# An antibody Fv against the ClpXP protease specificity-enhancing factor

A phenylalanine, flanked by an arginine and a short asparagine-glycine loop, marks the site on this betaproteobacterial ClpXP protease specificity-enhancing factor. All structures and outcomes here are computed predictions, and none has been confirmed by experiment.

Target: MDKKKPYLIKAIYDWCLNENTTPFLTVRLNGKSVVPIQFINEAEITLNISASATNGLSFNENDISFKARFNGIEEYLSIDYIEITAIFSKEDGDGLLFEVNTNNESSKQNSYKNSHLKVIK

Starting Fv: VH: EVQLVESGGGLVRPGRSLRLSCTVSGFTISKAAMSWVRQAPGKGLEWISFIRQSGDKITKEYAASVKGRFTISRDDSKNIAYLQMNSLKTEDTAVYYCTRPGNFGIMHTNDQHKDVWGQGTTVTVSS VL: DIQMTQSPSSLSASVGDRVTITCRTSQDINKELAWYQQKPGKAPKLLIFDADDLETGVPSRFSGSGSGTVFTLTISSLQPEDFAAYYCQQYFDASMTFGQGTRLEIK

Computed backbone of the complex, before any changes:
């Protein structure tokens, strides 16, 4: 895992809070994260991690942990940084993308036709 | 295609029992929240029961109007949810829908998390 | 249970009108509120979730707003297919209660 990734995610999260926007986290699930059972077969999910949507949100060494309500029931989540593919403002659509390839040449950036997001390798 | 098909409705006398079935296709019931919602003739929607798994625990919830009389359950091998309705009253007369509630609070594009409703089955409780 | 009160209970309107329906909750539910449309003989259809997020395929003339205890559904320019019953639902707690409904009828 890129050691800068947790810091970059935290930076965008803090930016969202300061702008009163909603931080969205996109996760490609591959067995590292703990999520409610209804999501474990999803290839990718998008989570609202704003303060109003979460309880006890913590940026830890290897994961982001928090509790959130799903259909009125509070669930514990642990999102491994390795599985995070994006963090962005819901309202602005701006933020960061992260590649999750196992072997990725740094030949050049992705071409984004309809996105405000920057790819971070 | 995701489908929910209710069955088992009918005419029944007060005090008797009836079991509704919800046959599920297009997803695995053990990995979903399932609920029952009813609608009395000319009235609004009333949520009545909910079942789901959270970790290793099965959680069941009931509206006060049916608690102690109705039991929600599921048969994972058959992909069927059930609503056992005991001690039926005339005020239980309604169309009964089974649903898979949407996973609100999480934004995603996968249809497996979309809110899904069955067509409903009618229960009439009268003497 | 969290009580959900809709207003008005019914209203008459004409094609092209702007319509607003209000849902009030007995406690703060953040934005954990959905709006449903139901036509006669049909199951309800989700319009809005999380108070203001439009479900895929729902026309942009539908919008939602609110947080806490007061929420609104707005139809900006009423179409013939919009004459239906409308329900709010909370999912803040496991009881998932519905409002009593609002019947929107053609004038």

Binder residues are labelled HC (heavy chain) or LC (light chain) and numbered sequentially along each chain. Unlabelled residues, such as that phenylalanine, Phe70, belong to the target. Each mutant is compared with the parent sequence, the best design so far.

## The heavy chain at Phe70 and Asn71

Should HC Arg52→Gly and HC Gly102→Ser be made, predicted recognition of the target deteriorates sharply. In the parent, HC Arg52 hydrogen-bonds to the Phe70 backbone, lies against Phe70 and Ile73, and forms a salt bridge with Glu75, while the HC Gly102 backbone bonds to Asn71. The mutant cannot be placed reliably. Losing the arginine is a plausible cause, although serine may also strain CDR-H3. Neither swap is kept.

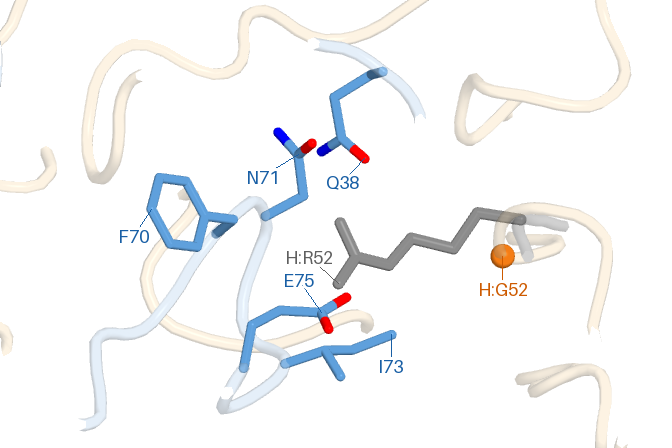
HC Arg52→Gly laid onto the parent pose near Phe70, Ile73 and Glu75, with the old side chain gray, the new residue orange and target residues blue. Each close-up shows one of several predicted models, with close polar atoms joined by dashes; the discussion ignores those that don't recur across predictions.

## CDR-H3 and the light chain from Asn48 to Arg69

The binder bearing HC Gly105→Gln and LC Asn30→His is predicted to engage the target more tightly than the parent sequence does. Where glycine only grazes Asn48, glutamine pairs with it backbone to backbone, bonds through its amide to the Asn48 and Ala53 backbones, and rests on Ala68 and Phe70. Nearby, HC Met107 gains contact with Thr46 and Phe88. LC His30 keeps the bond to the Ser52 backbone and adds packing. These gains apparently outweigh a lost salt bridge between LC Asp52 and Lys90. Both swaps are carried forward.

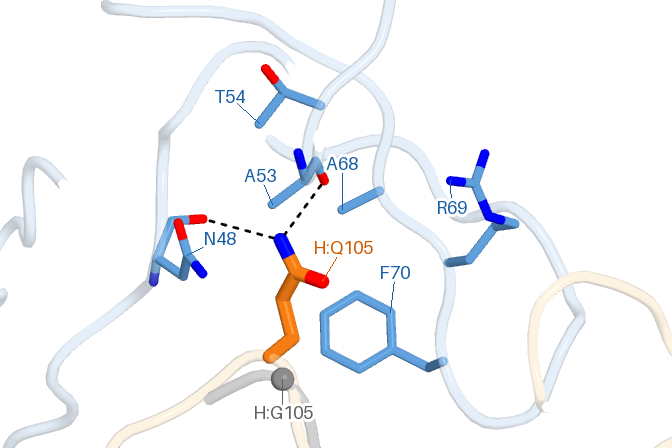
HC Gly105→Gln beside Asn48, Ala53, Ala68 and Phe70.

Once LC Glu32→Tyr and LC Phe92→Trp are in place, the modelled Fv binds more tightly. Tyrosine gives up the salt bridge to Arg69 but still lies against it, and tryptophan preserves the packing and backbone bond to that residue. Broad aromatic faces may suit its flat guanidinium group better than a countercharge does. HC Ile106 also reaches Ile45, while LC His30 loses its Ser52 bond. Both swaps join the parent sequence.

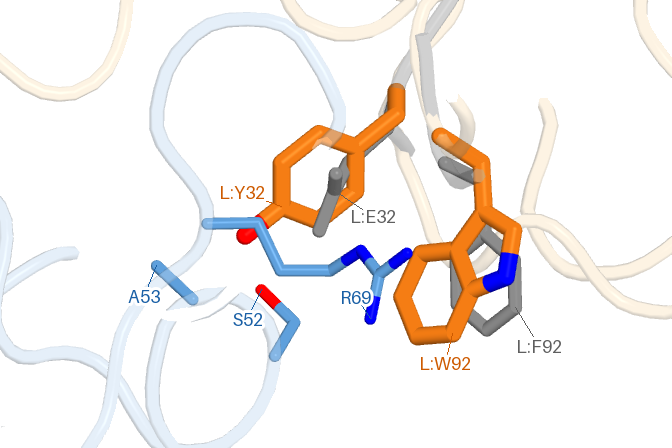
LC Glu32→Tyr and LC Phe92→Trp with Ser52, Ala53 and Arg69.

## The CDR-H3 tip and its surroundings

Pairing HC Asn103→Tyr with HC Ile106→Tyr yields a binder predicted to grip far less firmly than the parent. HC Tyr103 turns glancing contacts into packing on Gln38, Phe39, Phe70 and Asn71, and bonds to Gln38. However, HC Tyr106 keeps Leu47 while losing Phe39 and Ile45, and HC Ala33 and HC Phe50 leave Asn71. The rings may be too bulky to seat together, and both are dropped.

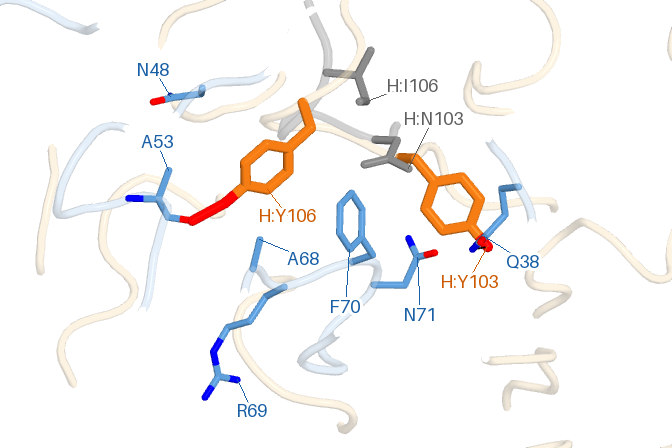
HC Ile106→Tyr and HC Asn103→Tyr near Gln38, Asn48, Phe70 and Asn71.

Should HC Phe50→Arg and HC Gln105→Ile be introduced, computed recognition deteriorates greatly. Arginine trades packing on Asn71 for a bond to its backbone. Isoleucine touches Ala53, Ala68 and Phe70 but makes none of glutamine's hydrogen bonds, which suggests that nonpolar contact is a poor substitute here, though either swap could contribute. The parent stands.

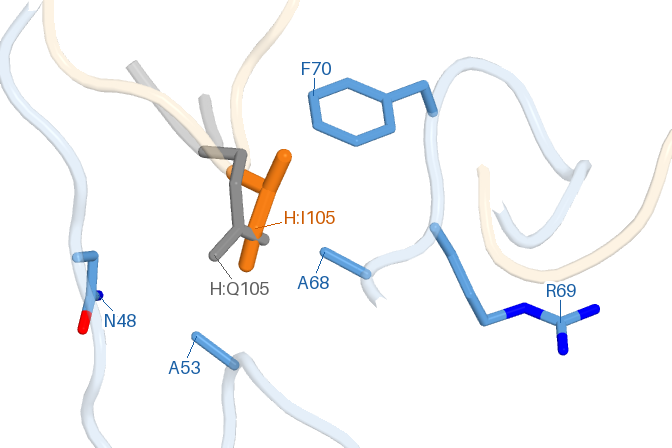
HC Gln105→Ile among Asn48, Ala53, Ala68 and Phe70.

The mutant bearing HC Gln105→Leu and LC Asp93→Leu is expected to engage the target less tightly than the parent. HC Leu105 retains backbone pairing with Asn48 but loses the amide's bonds and the packing on Ala68 and Phe70. LC position 93 only skims Arg69 and Gly72 with either side chain, so the HC swap seems the likelier cause. Neither is retained.

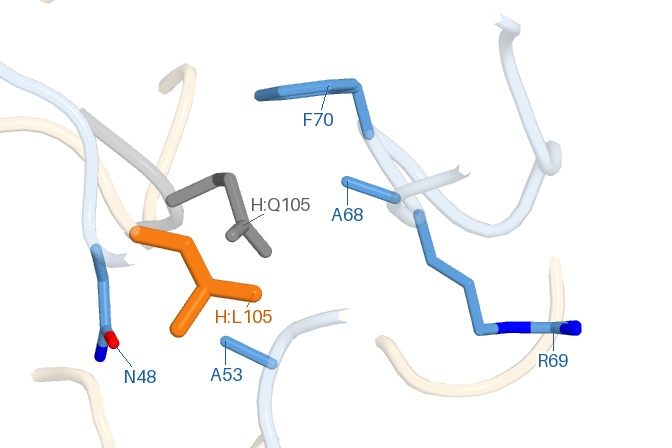
HC Gln105→Leu with Asn48, Ala53, Ala68 and Phe70.

## CDR-H2 and neighbouring loops at Ile73 and Glu75

Once HC Ala33→His, HC Arg52→Leu, HC Asn103→His and HC His113→Val are combined, the Fv is predicted to bind far more loosely. In the parent, HC Ala33 touches Asn71, HC Arg52 bonds to Gln38, Phe70 and Glu75, HC Asn103 makes little contact, and HC His113 meets Phe39 and Glu42. No dependable pose emerges, so the new contacts are unknown. Removing the arginine is again suspect but is not isolated. The parent is unchanged.

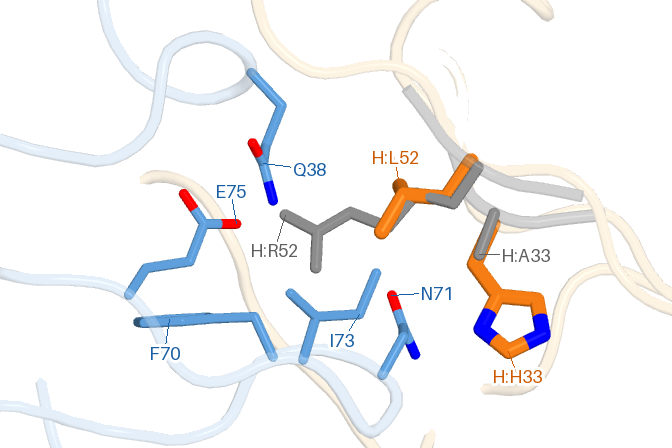
HC Arg52→Leu and HC Ala33→His laid onto the parent pose near Phe70, Asn71 and Glu75.

Combining HC Phe50→Tyr, HC Arg52→Pro, HC Thr59→Ile and LC Ala94→Val yields a much less firm predicted grip. The pose shifts, the swapped HC positions lose their close packing on Ile73, and the arginine's polar bonds vanish. LC Val94 merely brushes Gly72. Proline cannot pair with Glu75 and may also distort CDR-H2. These swaps are set aside.

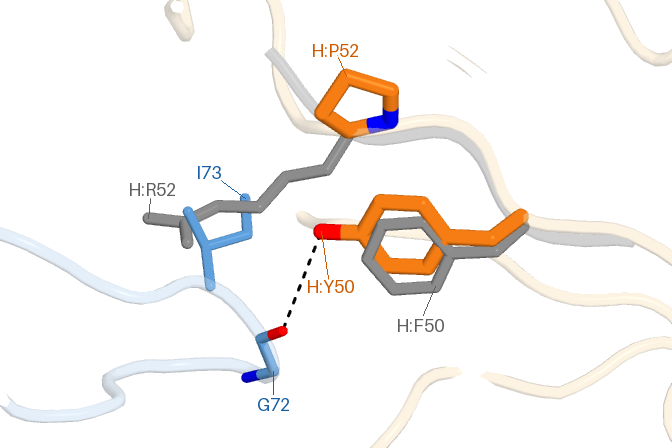
HC Arg52→Pro and HC Phe50→Tyr near Gly72 and Ile73, with the parent laid onto the new pose.

## CDR-L2 and the surface around Asn48

Should LC Tyr32→His and LC Asp53→Met be made, predicted recognition continues essentially unaltered. Histidine largely loses the packing on Arg69. Methionine exchanges the Lys90 salt bridge for contact with Thr22 and Phe24, and LC Asp50 gains a bond to Asn48. Gains and losses may cancel, and the parent sequence is retained.

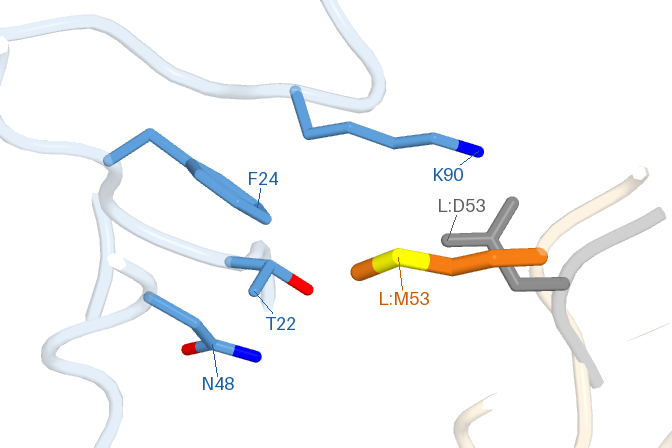
LC Asp53→Met with Thr22, Phe24, Asn48 and Lys90.

The binder bearing HC Gln105→Phe and LC Asp50→Lys is modelled to engage far less tightly than the parent. Phenylalanine keeps the Asn48 backbone pairing and extends to Phe39, Leu47 and Phe66, while lysine meets Ala53 where aspartate only grazed Asn48. Yet the glutamine amide's bonds are gone, and HC Ala33 and HC Phe50 again leave Asn71. The extra packing seems to cost fit elsewhere. Both swaps are discarded.

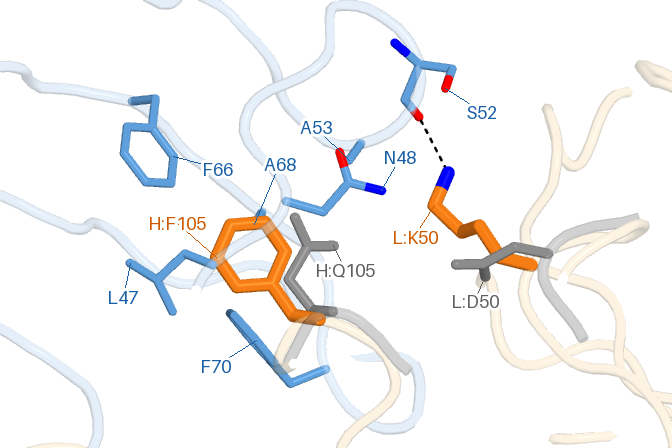
HC Gln105→Phe and LC Asp50→Lys among Leu47, Asn48, Ala53, Phe66 and Phe70.

## CDR-H3 and CDR-L3 around the Asn71 loop

Once HC Asn103→Gln, HC His113→Asn, LC Ala94→Ile and LC Met96→His are in place, the Fv is predicted to bind more tightly. One methylene longer than asparagine, HC Gln103 settles against Phe39 and Phe70 and bonds to Asn71. LC Ile94 covers Gly72 and Ile73 where alanine made little contact, and LC His96 adds a bond to the Asn71 backbone while preserving the packing there. HC Asn113 relinquishes Phe39 and Glu42. Closer enclosure of the loop probably outweighs that loss, though no single swap can be credited. All four are carried forward.

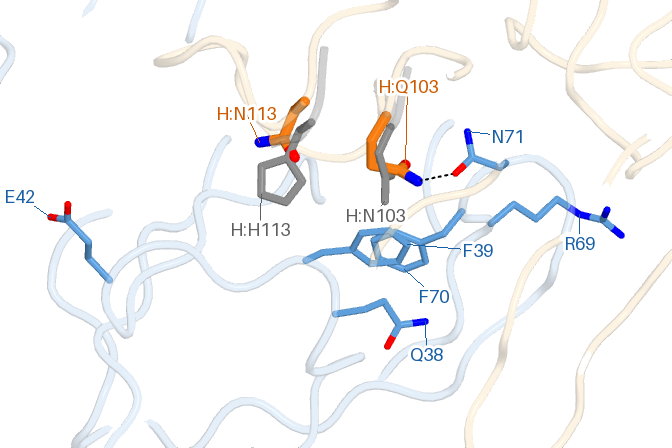
HC Asn103→Gln and HC His113→Asn with Phe39, Glu42, Phe70 and Asn71.

Pairing HC Lys31→Ser with LC Asp93→Leu yields a binder expected to grip less firmly than the new parent. The short serine loses lysine's packing on Gln38, while leucine, like aspartate, hardly reaches Arg69, Asn71 or Gly72. The lost packing may matter, but both mutants containing LC Leu93 fare worse, so it could carry a cost that the contacts do not show. Neither swap is kept.

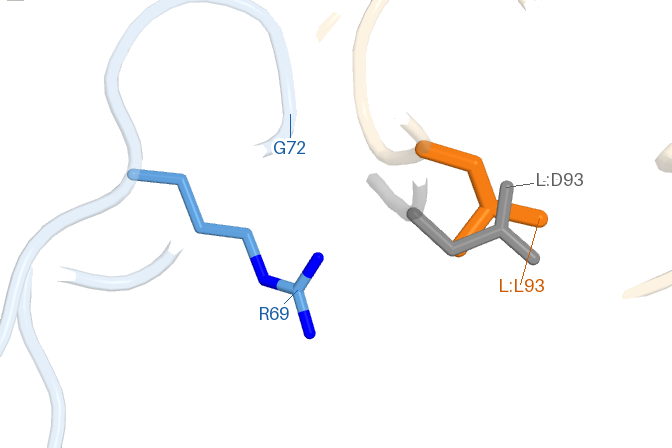
LC Asp93→Leu near Arg69 and Gly72.

## The Thr46 strand and other loop contacts

Should HC Gln53→Thr and HC Met107→Phe be made, computed recognition deteriorates. HC position 53 loses its backbone bond to Gln38. HC Phe107 keeps the Thr46 backbone pairing and the packing on Phe24 and Thr46, but misses Phe88, perhaps because a rigid ring cannot follow methionine's flexible path. The parent stands.

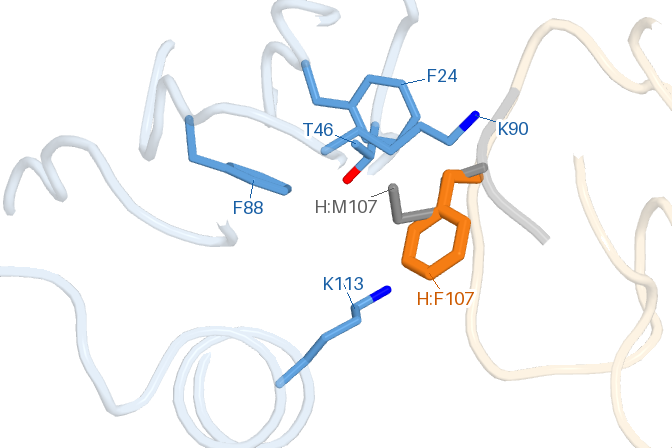
HC Met107→Phe beside Phe24, Thr46 and Phe88.

The mutant bearing HC Arg52→Ile, HC Gln103→Asn, HC Met107→Tyr and LC Lys31→His is predicted to engage less tightly than the parent. Isoleucine forfeits the Glu75 salt bridge and Phe70 backbone bond, asparagine returns to glancing contacts, and tyrosine also misses Phe88. LC position 31 shifts from Ser52 to Ala53. Several losses may share responsibility, and the swaps are dropped.

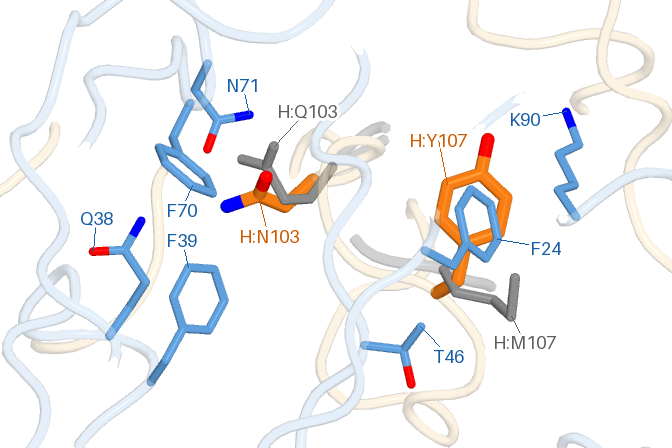
HC Met107→Tyr and HC Gln103→Asn with Phe24, Phe39, Thr46, Phe70 and Asn71.

## CDR-L3 at Arg69

Combining HC Gln112→Val with LC Trp92→Leu yields a far less firm predicted grip. HC position 112 makes little contact before or after. Leucine still touches Arg69 and keeps the backbone bond, but LC Tyr91 loses its backbone pairing with Gly72, HC Gln105 its bond to Ala53, and LC Lys31 its packing on Ser52. The large indole may help hold these surrounding contacts in register. Neither swap is retained.

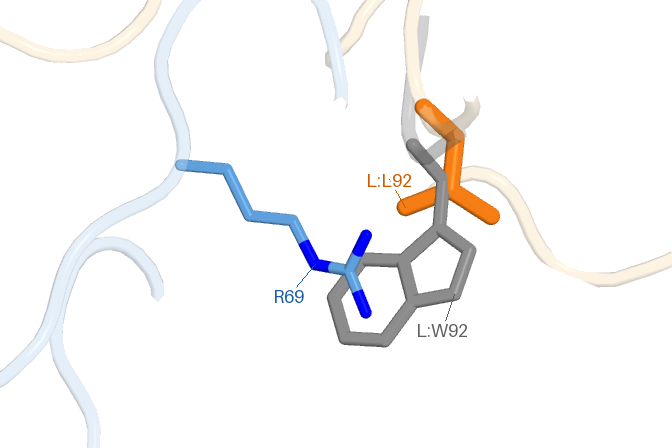
LC Trp92→Leu beside Arg69.

## The whole interface

The best design carries HC Asn103→Gln, HC Gly105→Gln and HC His113→Asn, with LC Asn30→His, LC Glu32→Tyr, LC Phe92→Trp, LC Ala94→Ile and LC Met96→His. Its interface is confidently modelled, and its predicted binding is far better than that of the starting Fv.

Final Fv: VH: EVQLVESGGGLVRPGRSLRLSCTVSGFTISKAAMSWVRQAPGKGLEWISFIRQSGDKITKEYAASVKGRFTISRDDSKNIAYLQMNSLKTEDTAVYYCTRPGQFQIMHTNDQNKDVWGQGTTVTVSS VL: DIQMTQSPSSLSASVGDRVTITCRTSQDIHKYLAWYQQKPGKAPKLLIFDADDLETGVPSRFSGSGSGTVFTLTISSLQPEDFAAYYCQQYWDISHTFGQGTRLEIK

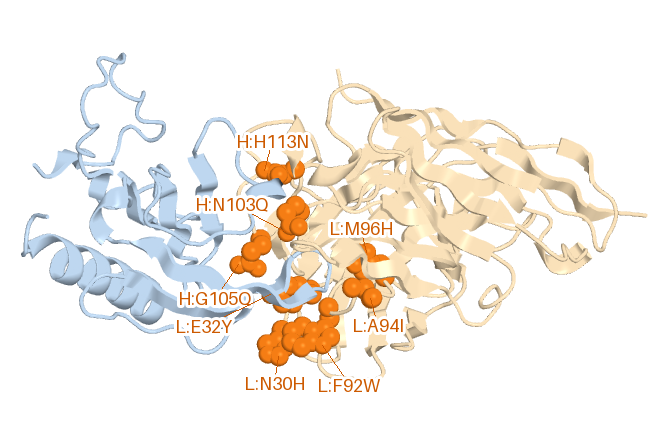
The final complex, with the target pale blue, the binder pale orange and side chains that differ from the start as orange spheres.

The predictions favor a binder that surrounds Arg69 through Ile73 and hydrogen-bonds to exposed target backbone. Because swaps always come in groups, individual preferences remain inferences. In CDR-H3, they point to long amides at HC Gln103 and HC Gln105, an aliphatic HC Ile106, and a flexible HC Met107 reaching Phe88. In CDR-H2, HC Arg52 supplies the charge for Glu75, and HC Phe50 covers Asn71 and Ile73. The light chain fares best with aromatic LC Tyr32 and LC Trp92 against Arg69, nonpolar LC Ile94 over Gly72 and Ile73, and hydrogen-bonding LC His96 at Asn71.

The predictions disfavor removing HC Arg52, making HC position 105 nonpolar, placing rings at HC positions 103, 106 or 107, and shrinking LC Trp92 to leucine. Extra packing appears to help only when the surrounding hydrogen bonds and the fit around Asn71 survive.